User: The target is a copper-exporting protein from Erysipelotrichaceae bacterium, possibly a single domain.

Target sequence: MISKKISIKGMHCSHCAGLINIELYSIKEVMDVKVDIRDQQAIVRLKQDIDNALLIRAVEKAGYMVEFIS

Starting nanobody, numbered sequentially: QVQLQESGGGLVQPGGSLRLSCAASGDFDSIDFTGWYRQAPGHQRELVAVKYKGGGARYTESVKGRFTISRDNARKMVYLQMNSLKPEDTAVYYCNAQRLIVRGSIVTAYPYWGQGTQVTVSS

Backbone model:
Amino acid sequence: MISKKISIKGMHCSHCAGLINIELYSIKEVMDVKVDIRDQQAIVRLKQDIDNALLIRAVEKAGYMVEFIS
Amino acid sequence: QVQLQESGGGLVQPGGSLRLSCAASGDFDSIDFTGWYRQAPGHQRELVAVKYKGGGARYTESVKGRFTISRDNARKMVYLQMNSLKPEDTAVYYCNAQRLIVRGSIVTAYPYWGQGTQVTVSS
């Protein structure tokens, strides 16, 4: 089980976090998503490692920009 | 707890229109997002439209200008008006509702799904 942190620009409200949750859960390897509005990051738990581009694309579909992934 | 039931699907010729309805029962006021997804044979389920309670709507690019999502809180209904239908719109359409769960600064979403209604667009 792998965990990644996605740092996200401009995520200041709960409905913003909701959109990001919705898009990240569309990725089949994603098991769990928690979005932290204060820290401006999403924490995803994965069944197996995946290309970060999939995570970046999901956040961009929600309308937000990824700063970095760690 | 929310339960969702779709209706309004059917067979229509290209260029035609359909209006999908989604009746909600239970605590609809707790729902933050309402939406429609579709799944064609051999494809993954895709988002068609989503609407934030009291806010605007977002659409996948292929349906912009043709489809309109709306929400009626008093009647506990979600609608999808589909105009200028194309064969590629053929799919099972699912009503979706999302409740946000907020604990401190952490937000998660809890989804509810309908059973689906078939839309077929054929010449």

All structures and binding outcomes here are computed predictions, not measurements.

What do the nanobody mutations R58S and S105Y do?

Model: R58 hydrogen-bonds to the backbone of target K61 and A62, and S105 to target D36. Predicted binding is about unchanged. Those bonds disappear, suggesting they are dispensable here, while Y105 keeps the backbone bond to target I37 and the contact with R38.

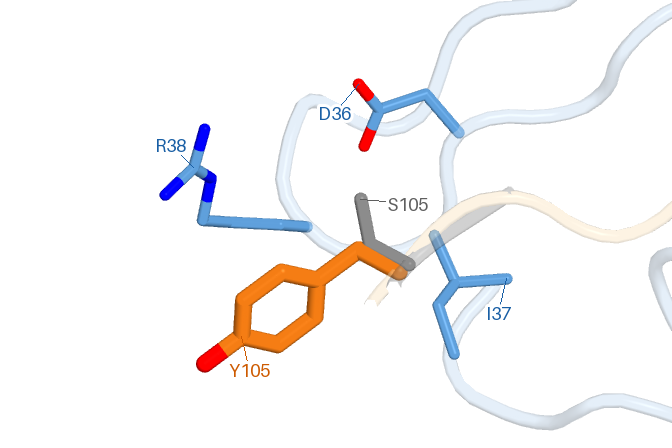
S105Y beside target D36, I37 and R38, with the old side chain gray, the new one orange and target residues blue. In every panel, a dashed line is a polar contact in that particular model; the text follows the consensus of the predictions, so the two can differ.

User: What about Y52A?

Model: Y52 rests against target H15. The mutant ranks level with the starting design, which remains the template. Alanine only grazes H15, so the aromatic ring seems unnecessary.

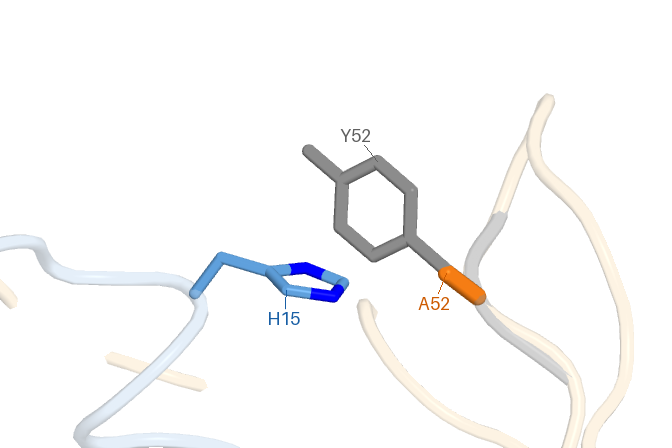
Y52A near target H15, with the old binder overlaid on the new pose.

User: And R58N, V102H and S105T together?

Model: R58 bonds to target K61 and A62, V102 brushes target S14, and S105 bonds to target D36 and I37. Predicted affinity holds steady. N58 loses arginine's bonds, H102 leans on S14, and T105, which also has a hydroxyl, preserves serine's bonds.

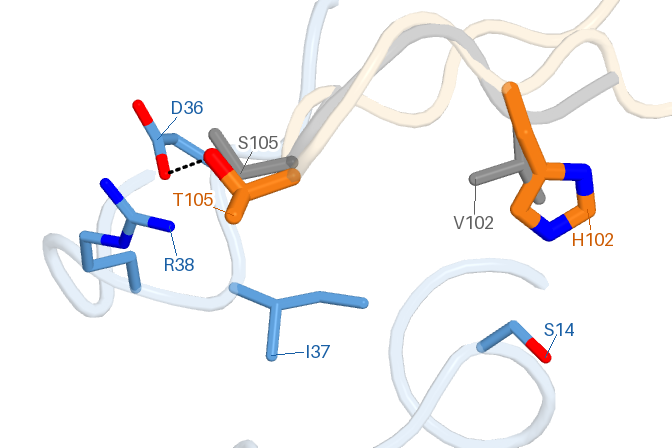
S105T and V102H with target S14, D36, I37 and R38.

User: How does Q98I fare?

Model: Q98 lies against target I22. The ranking hardly moves. Isoleucine meets the same residue, so a nonpolar side chain alone is apparently not enough here.

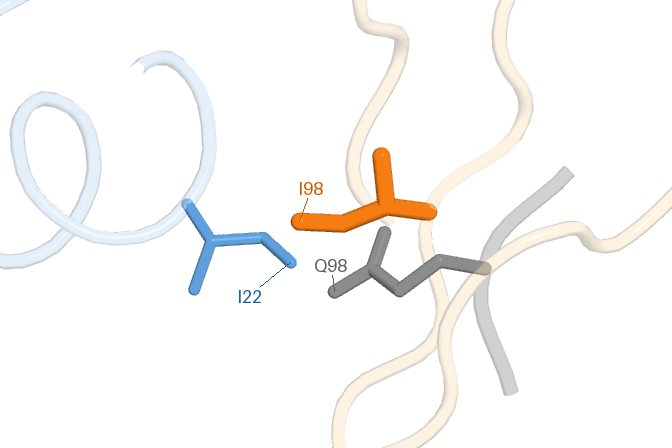
Q98I next to target I22.

User: What happens with R58K, L100T and S105L?

Model: R58 engages target K61 and A62, L100 covers target G18, and S105 lies along target D36 to R38. Predicted binding is weaker, and no reliable binding arrangement emerges. Other mutations at 58 and 105 are tolerated, which casts suspicion on the shorter, more polar T100 without isolating it.

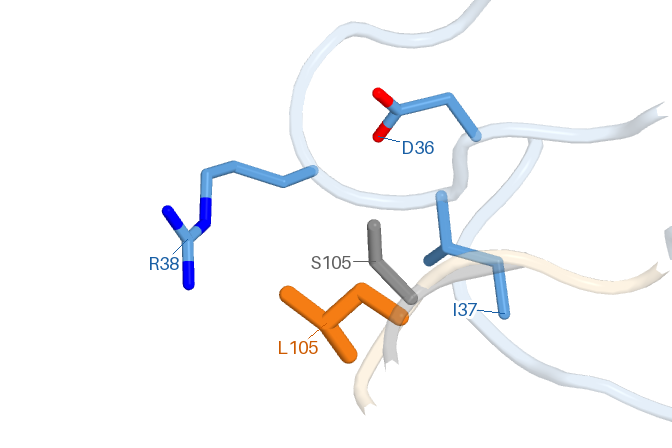
S105L alongside target D36, I37 and R38.

User: What does F33A do alone?

Model: F33 spans H15, G18, L19 and I22 on a target helix. This mutant ranks lower and cannot be placed with confidence. Glycine leaves room on a helix surface, and alanine is probably too small to fill it as the ring does.

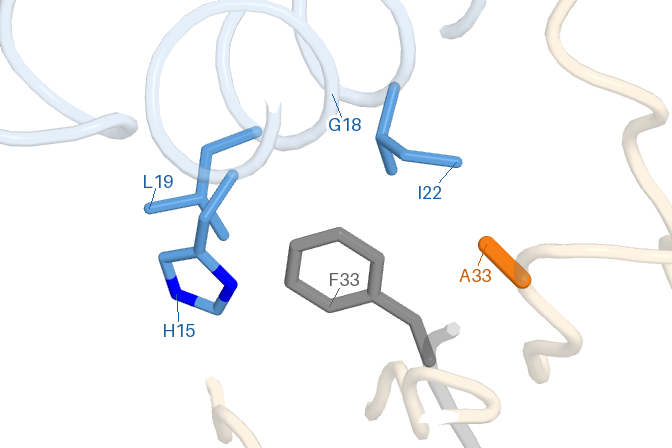
F33A facing target H15, G18, L19 and I22.

User: And P111V?

Model: P111 has no consistent target contact. The mutation is predicted to boost binding, making this the new template. V111 meets target Y25, plausibly giving that ring a nonpolar partner. The binder's framework also engages, with R45 bonding to the backbone of target Y25 and L47 touching target I22.

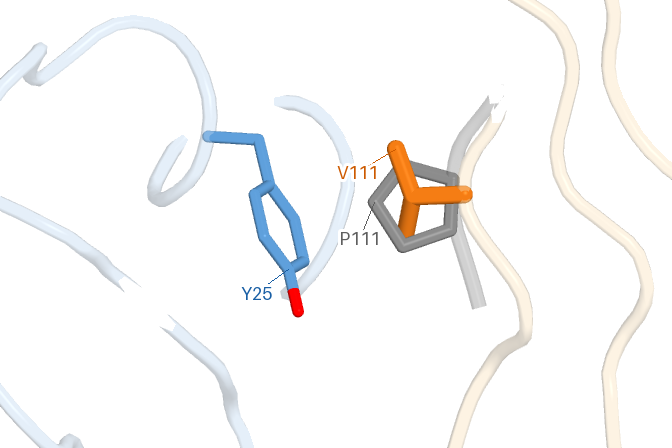
P111V near target Y25, with the old binder overlaid on the new pose.

User: From there, what about Y52D, Q98I and V111P?

Model: Y52, Q98 and V111 touch target L19, I22 and Y25, respectively. Predicted affinity decreases. D52 touches target H15 instead, while I98 and P111 keep the same partners. Undoing the valine is the likeliest cause, though the contacts do not show why.

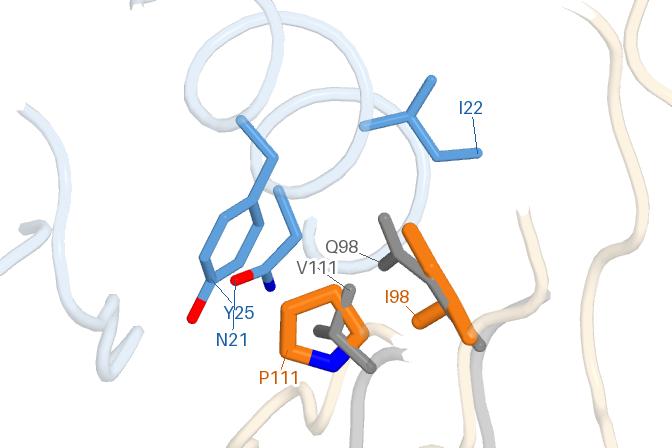
Q98I and V111P with target N21, I22 and Y25.

User: How about Y52M with Q98M?

Model: Y52 sits on target L19 and Q98 on target I22. The pair ranks higher and becomes the template. M52 meets target H15, and M98 stretches across target N21, I22 and Y25. Methionine's flexible reach at 98 may explain the gain, but neither mutation is tested alone.

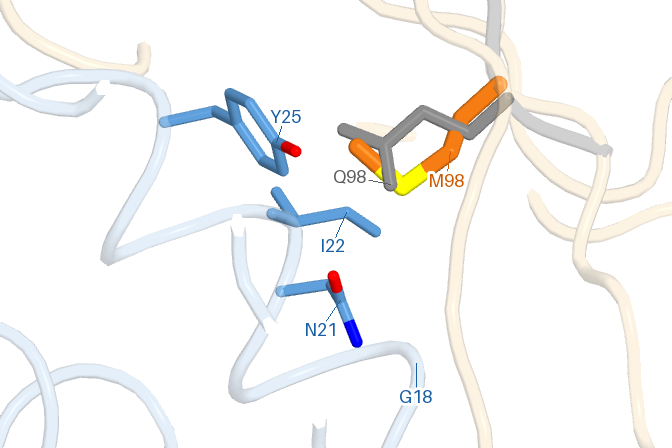
Q98M among target G18, N21, I22 and Y25.

User: What follows from M98Q and A109L?

Model: M98 covers target N21, I22 and Y25, while A109 skims N21 and Y25. Predicted binding is far weaker. Q98 only grazes I22, although L109 now presses against N21 and Y25, and binder R45 loses its backbone bond to the target. Lost methionine packing, crowding by leucine, or both could be responsible.

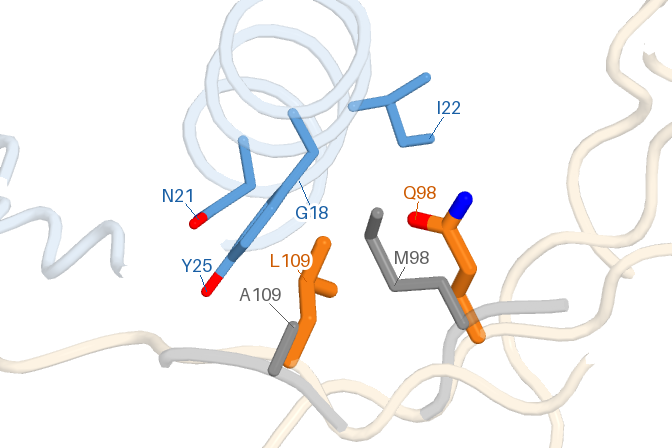
A109L and M98Q with target G18, N21, I22 and Y25.

User: What is the effect of I106P?

Model: I106 lies over K34 and D36 on a target strand. Predicted affinity decreases sharply, leaving no trustworthy model of the complex. Its neighbors S105 and V107 pair with the target backbone in the template, and proline's constrained ring probably distorts that strand-like stretch.

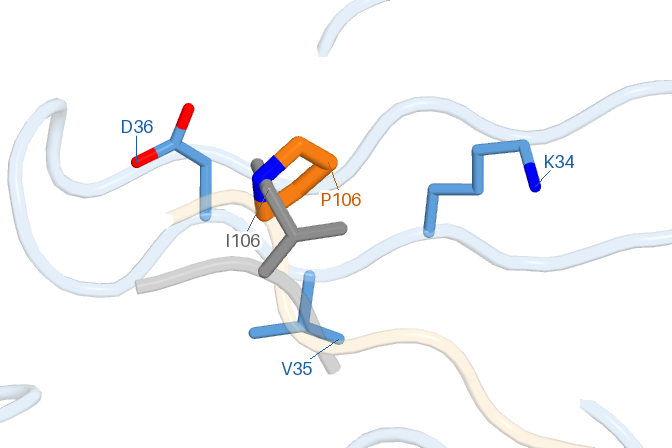
I106P beside target K34, V35 and D36.

User: And R58Y plus V111I?

Model: R58 touches target L19 and bonds to the backbone of target A62, while V111 meets target Y25. The mutant ranks lower. I111 retains Y25, but Y58 finds no lasting partner. Arginine may matter more in this template, or isoleucine may fit less well.

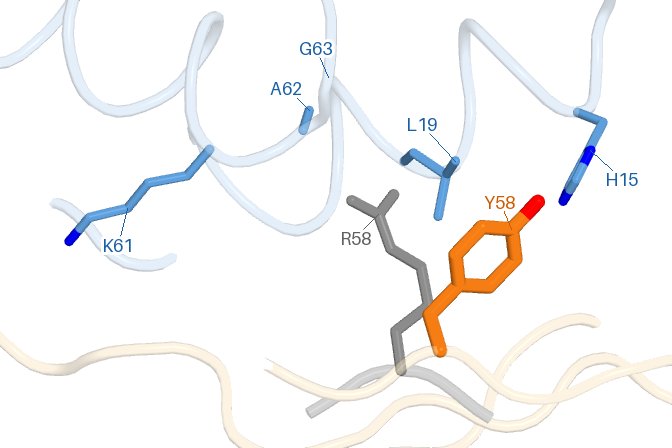
R58Y with target H15, L19, K61 and A62.

User: What do S105F and V107T change?

Model: S105 bonds to target D36, and V107 nestles among target S14, A17 and I37. Predicted binding stays much the same. F105 loses the D36 bond but leans on I37, while T107 keeps only A17 of those three. Both retain their backbone bonds, which may matter more than these side chains.

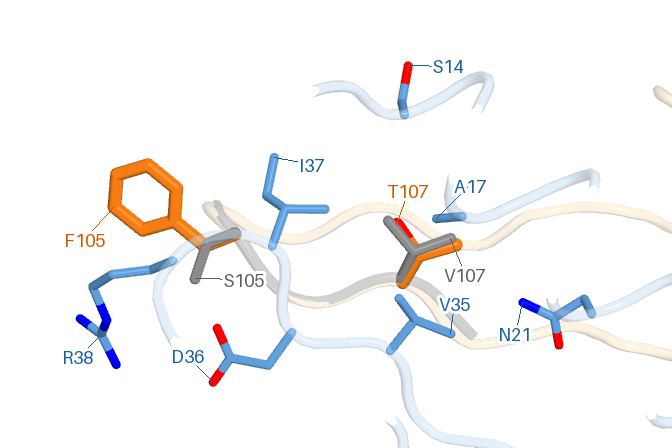
V107T and S105F with target S14, A17 and V35 to R38.

User: What about F33I, L100T and S105R?

Model: F33 covers target G18 and I22, L100 also meets G18, and S105 follows target D36 to R38. The combination is predicted to diminish binding greatly, and its placement is uncertain. Shrinking both side chains over G18 plausibly removes important packing, though R105 may contribute.

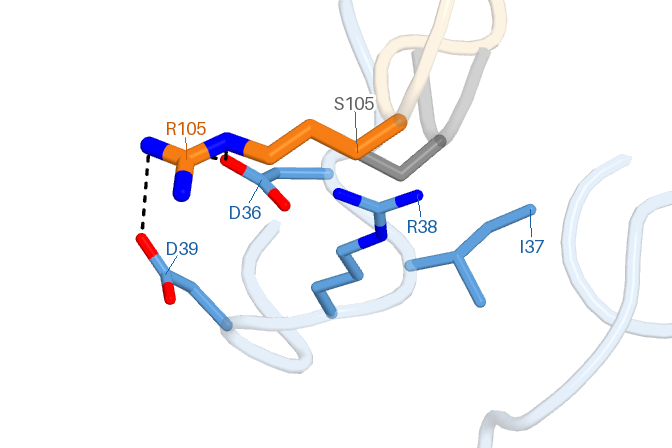
S105R near target D36 to D39.

User: How do K53R, M98L and V111P compare with the template?

Model: K53 has no stable target partner, M98 spans target N21, I22 and Y25, and V111 touches Y25. Predicted binding is weaker. R53 remains unengaged, L98 misses N21, and P111 still reaches Y25. Leucine's shorter reach and the return of proline are both plausible causes.

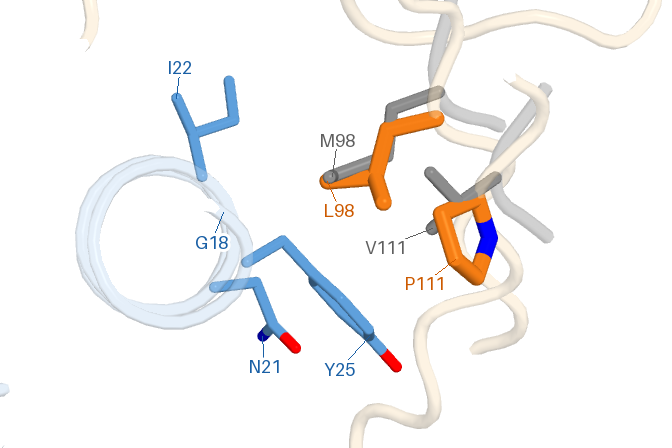
M98L and V111P facing target G18, N21, I22 and Y25.

User: And V50W, M52S and A109M?

Model: V50 touches target I22, M52 touches target H15, and A109 brushes target N21 and Y25. This mutant ranks lower. W50 adds target L19 and M109 settles on target G18 and N21, but S52 disengages, binder F33 loses G18 and binder R58 loses its contacts. The added bulk may displace useful neighbors.

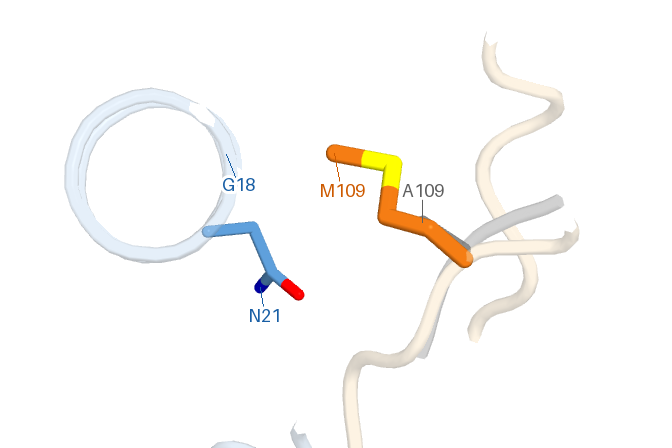
A109M beside target G18 and N21.

User: What does V102I do by itself?

Model: V102 scarcely reaches target S14. Predicted affinity is essentially unchanged. Isoleucine makes the same glancing contact, so its extra carbon seems to add little.

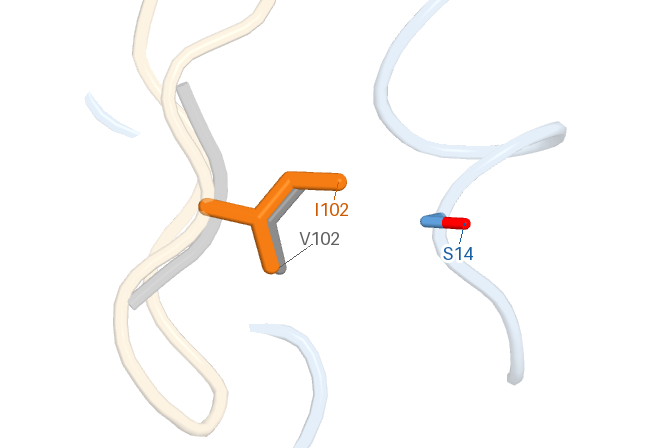
V102I near target S14.

User: How about R58A, S105T and V111P?

Model: R58 engages target L19 and A62, S105 target D36 to R38, and V111 target Y25. The mutant ranks far lower. T105 and P111 keep those partners, whereas A58 has none. Losing arginine probably compounds the cost of restoring proline.

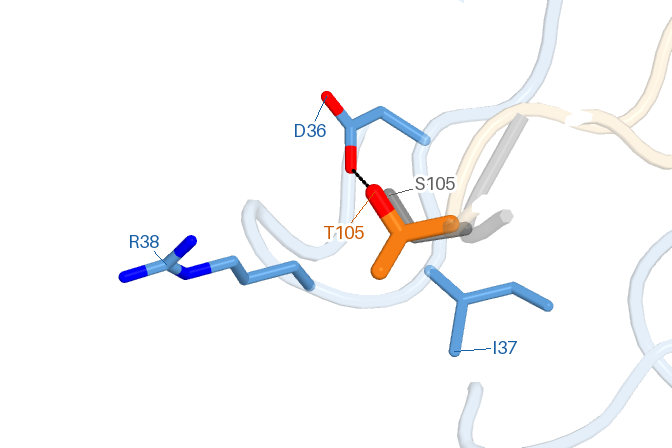
S105T alongside target D36, I37 and R38.

User: What happens with M52D, G56S and V102I?

Model: M52 rests on target H15, G56 has no regular target contact, and V102 grazes target S14. Predicted binding is stronger, so this becomes the template. D52 stays against H15, S56 remains unengaged, and I102 now sits against S14. Aspartate may suit the polar histidine, but no hydrogen bond appears, and D52 also occurs in a lower-ranking mutant. With V102I neutral alone, no single mutation can be credited.

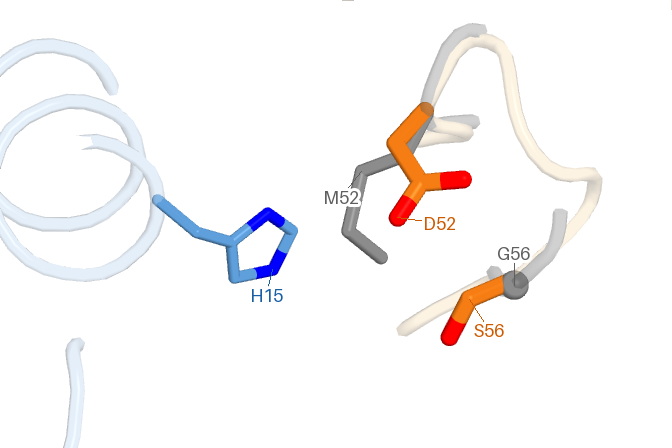
M52D and G56S with target H15.

User: Which design is best overall?

Model: This latest template ranks far higher than the start and has a confidently predicted interface. It carries Y52D, G56S, Q98M, V102I and P111V.

Final sequence: QVQLQESGGGLVQPGGSLRLSCAASGDFDSIDFTGWYRQAPGHQRELVAVKDKGGSARYTESVKGRFTISRDNARKMVYLQMNSLKPEDTAVYYCNAMRLIIRGSIVTAYVYWGQGTQVTVSS

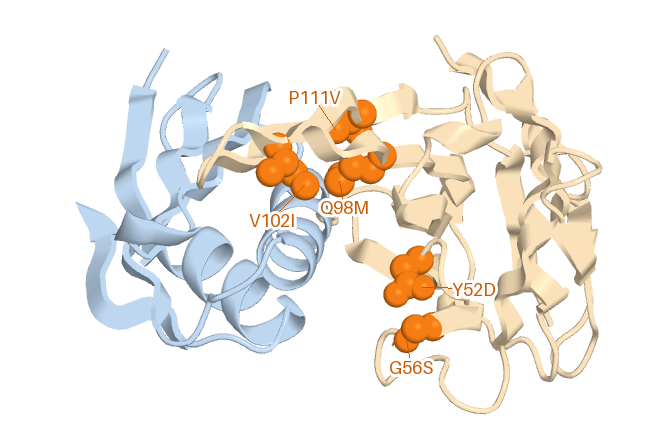
The final complex, with the target pale blue, the binder pale orange and side chains that differ from the start as orange spheres.

User: What does this target want from a binder?

Model: The predictions favor nonpolar cover for the target helix: aromatic F33 and aliphatic L100 over target G18, flexible M98 across target N21, I22 and Y25, and V111 against Y25. Single mutations support F33 and V111, while the case for L100 and M98 rests on combinations. Around them, binder L47 and V50 touch target I22, and binder Y37, R45 and R58 hydrogen-bond to the target backbone.

They also favor a strand-like stretch at binder positions 105 to 107, pairing with the backbone of target V35 and I37. Binder positions 52, 102 and 105 accept varied side chains, with D52, S56 and I102 favored as a set.

They argue against proline at binder 106 or 111 and against shrinking F33. More tentatively, they disfavor threonine at 100, extra bulk at 50 or 109, and removing R58 once M98 and V111 are in place.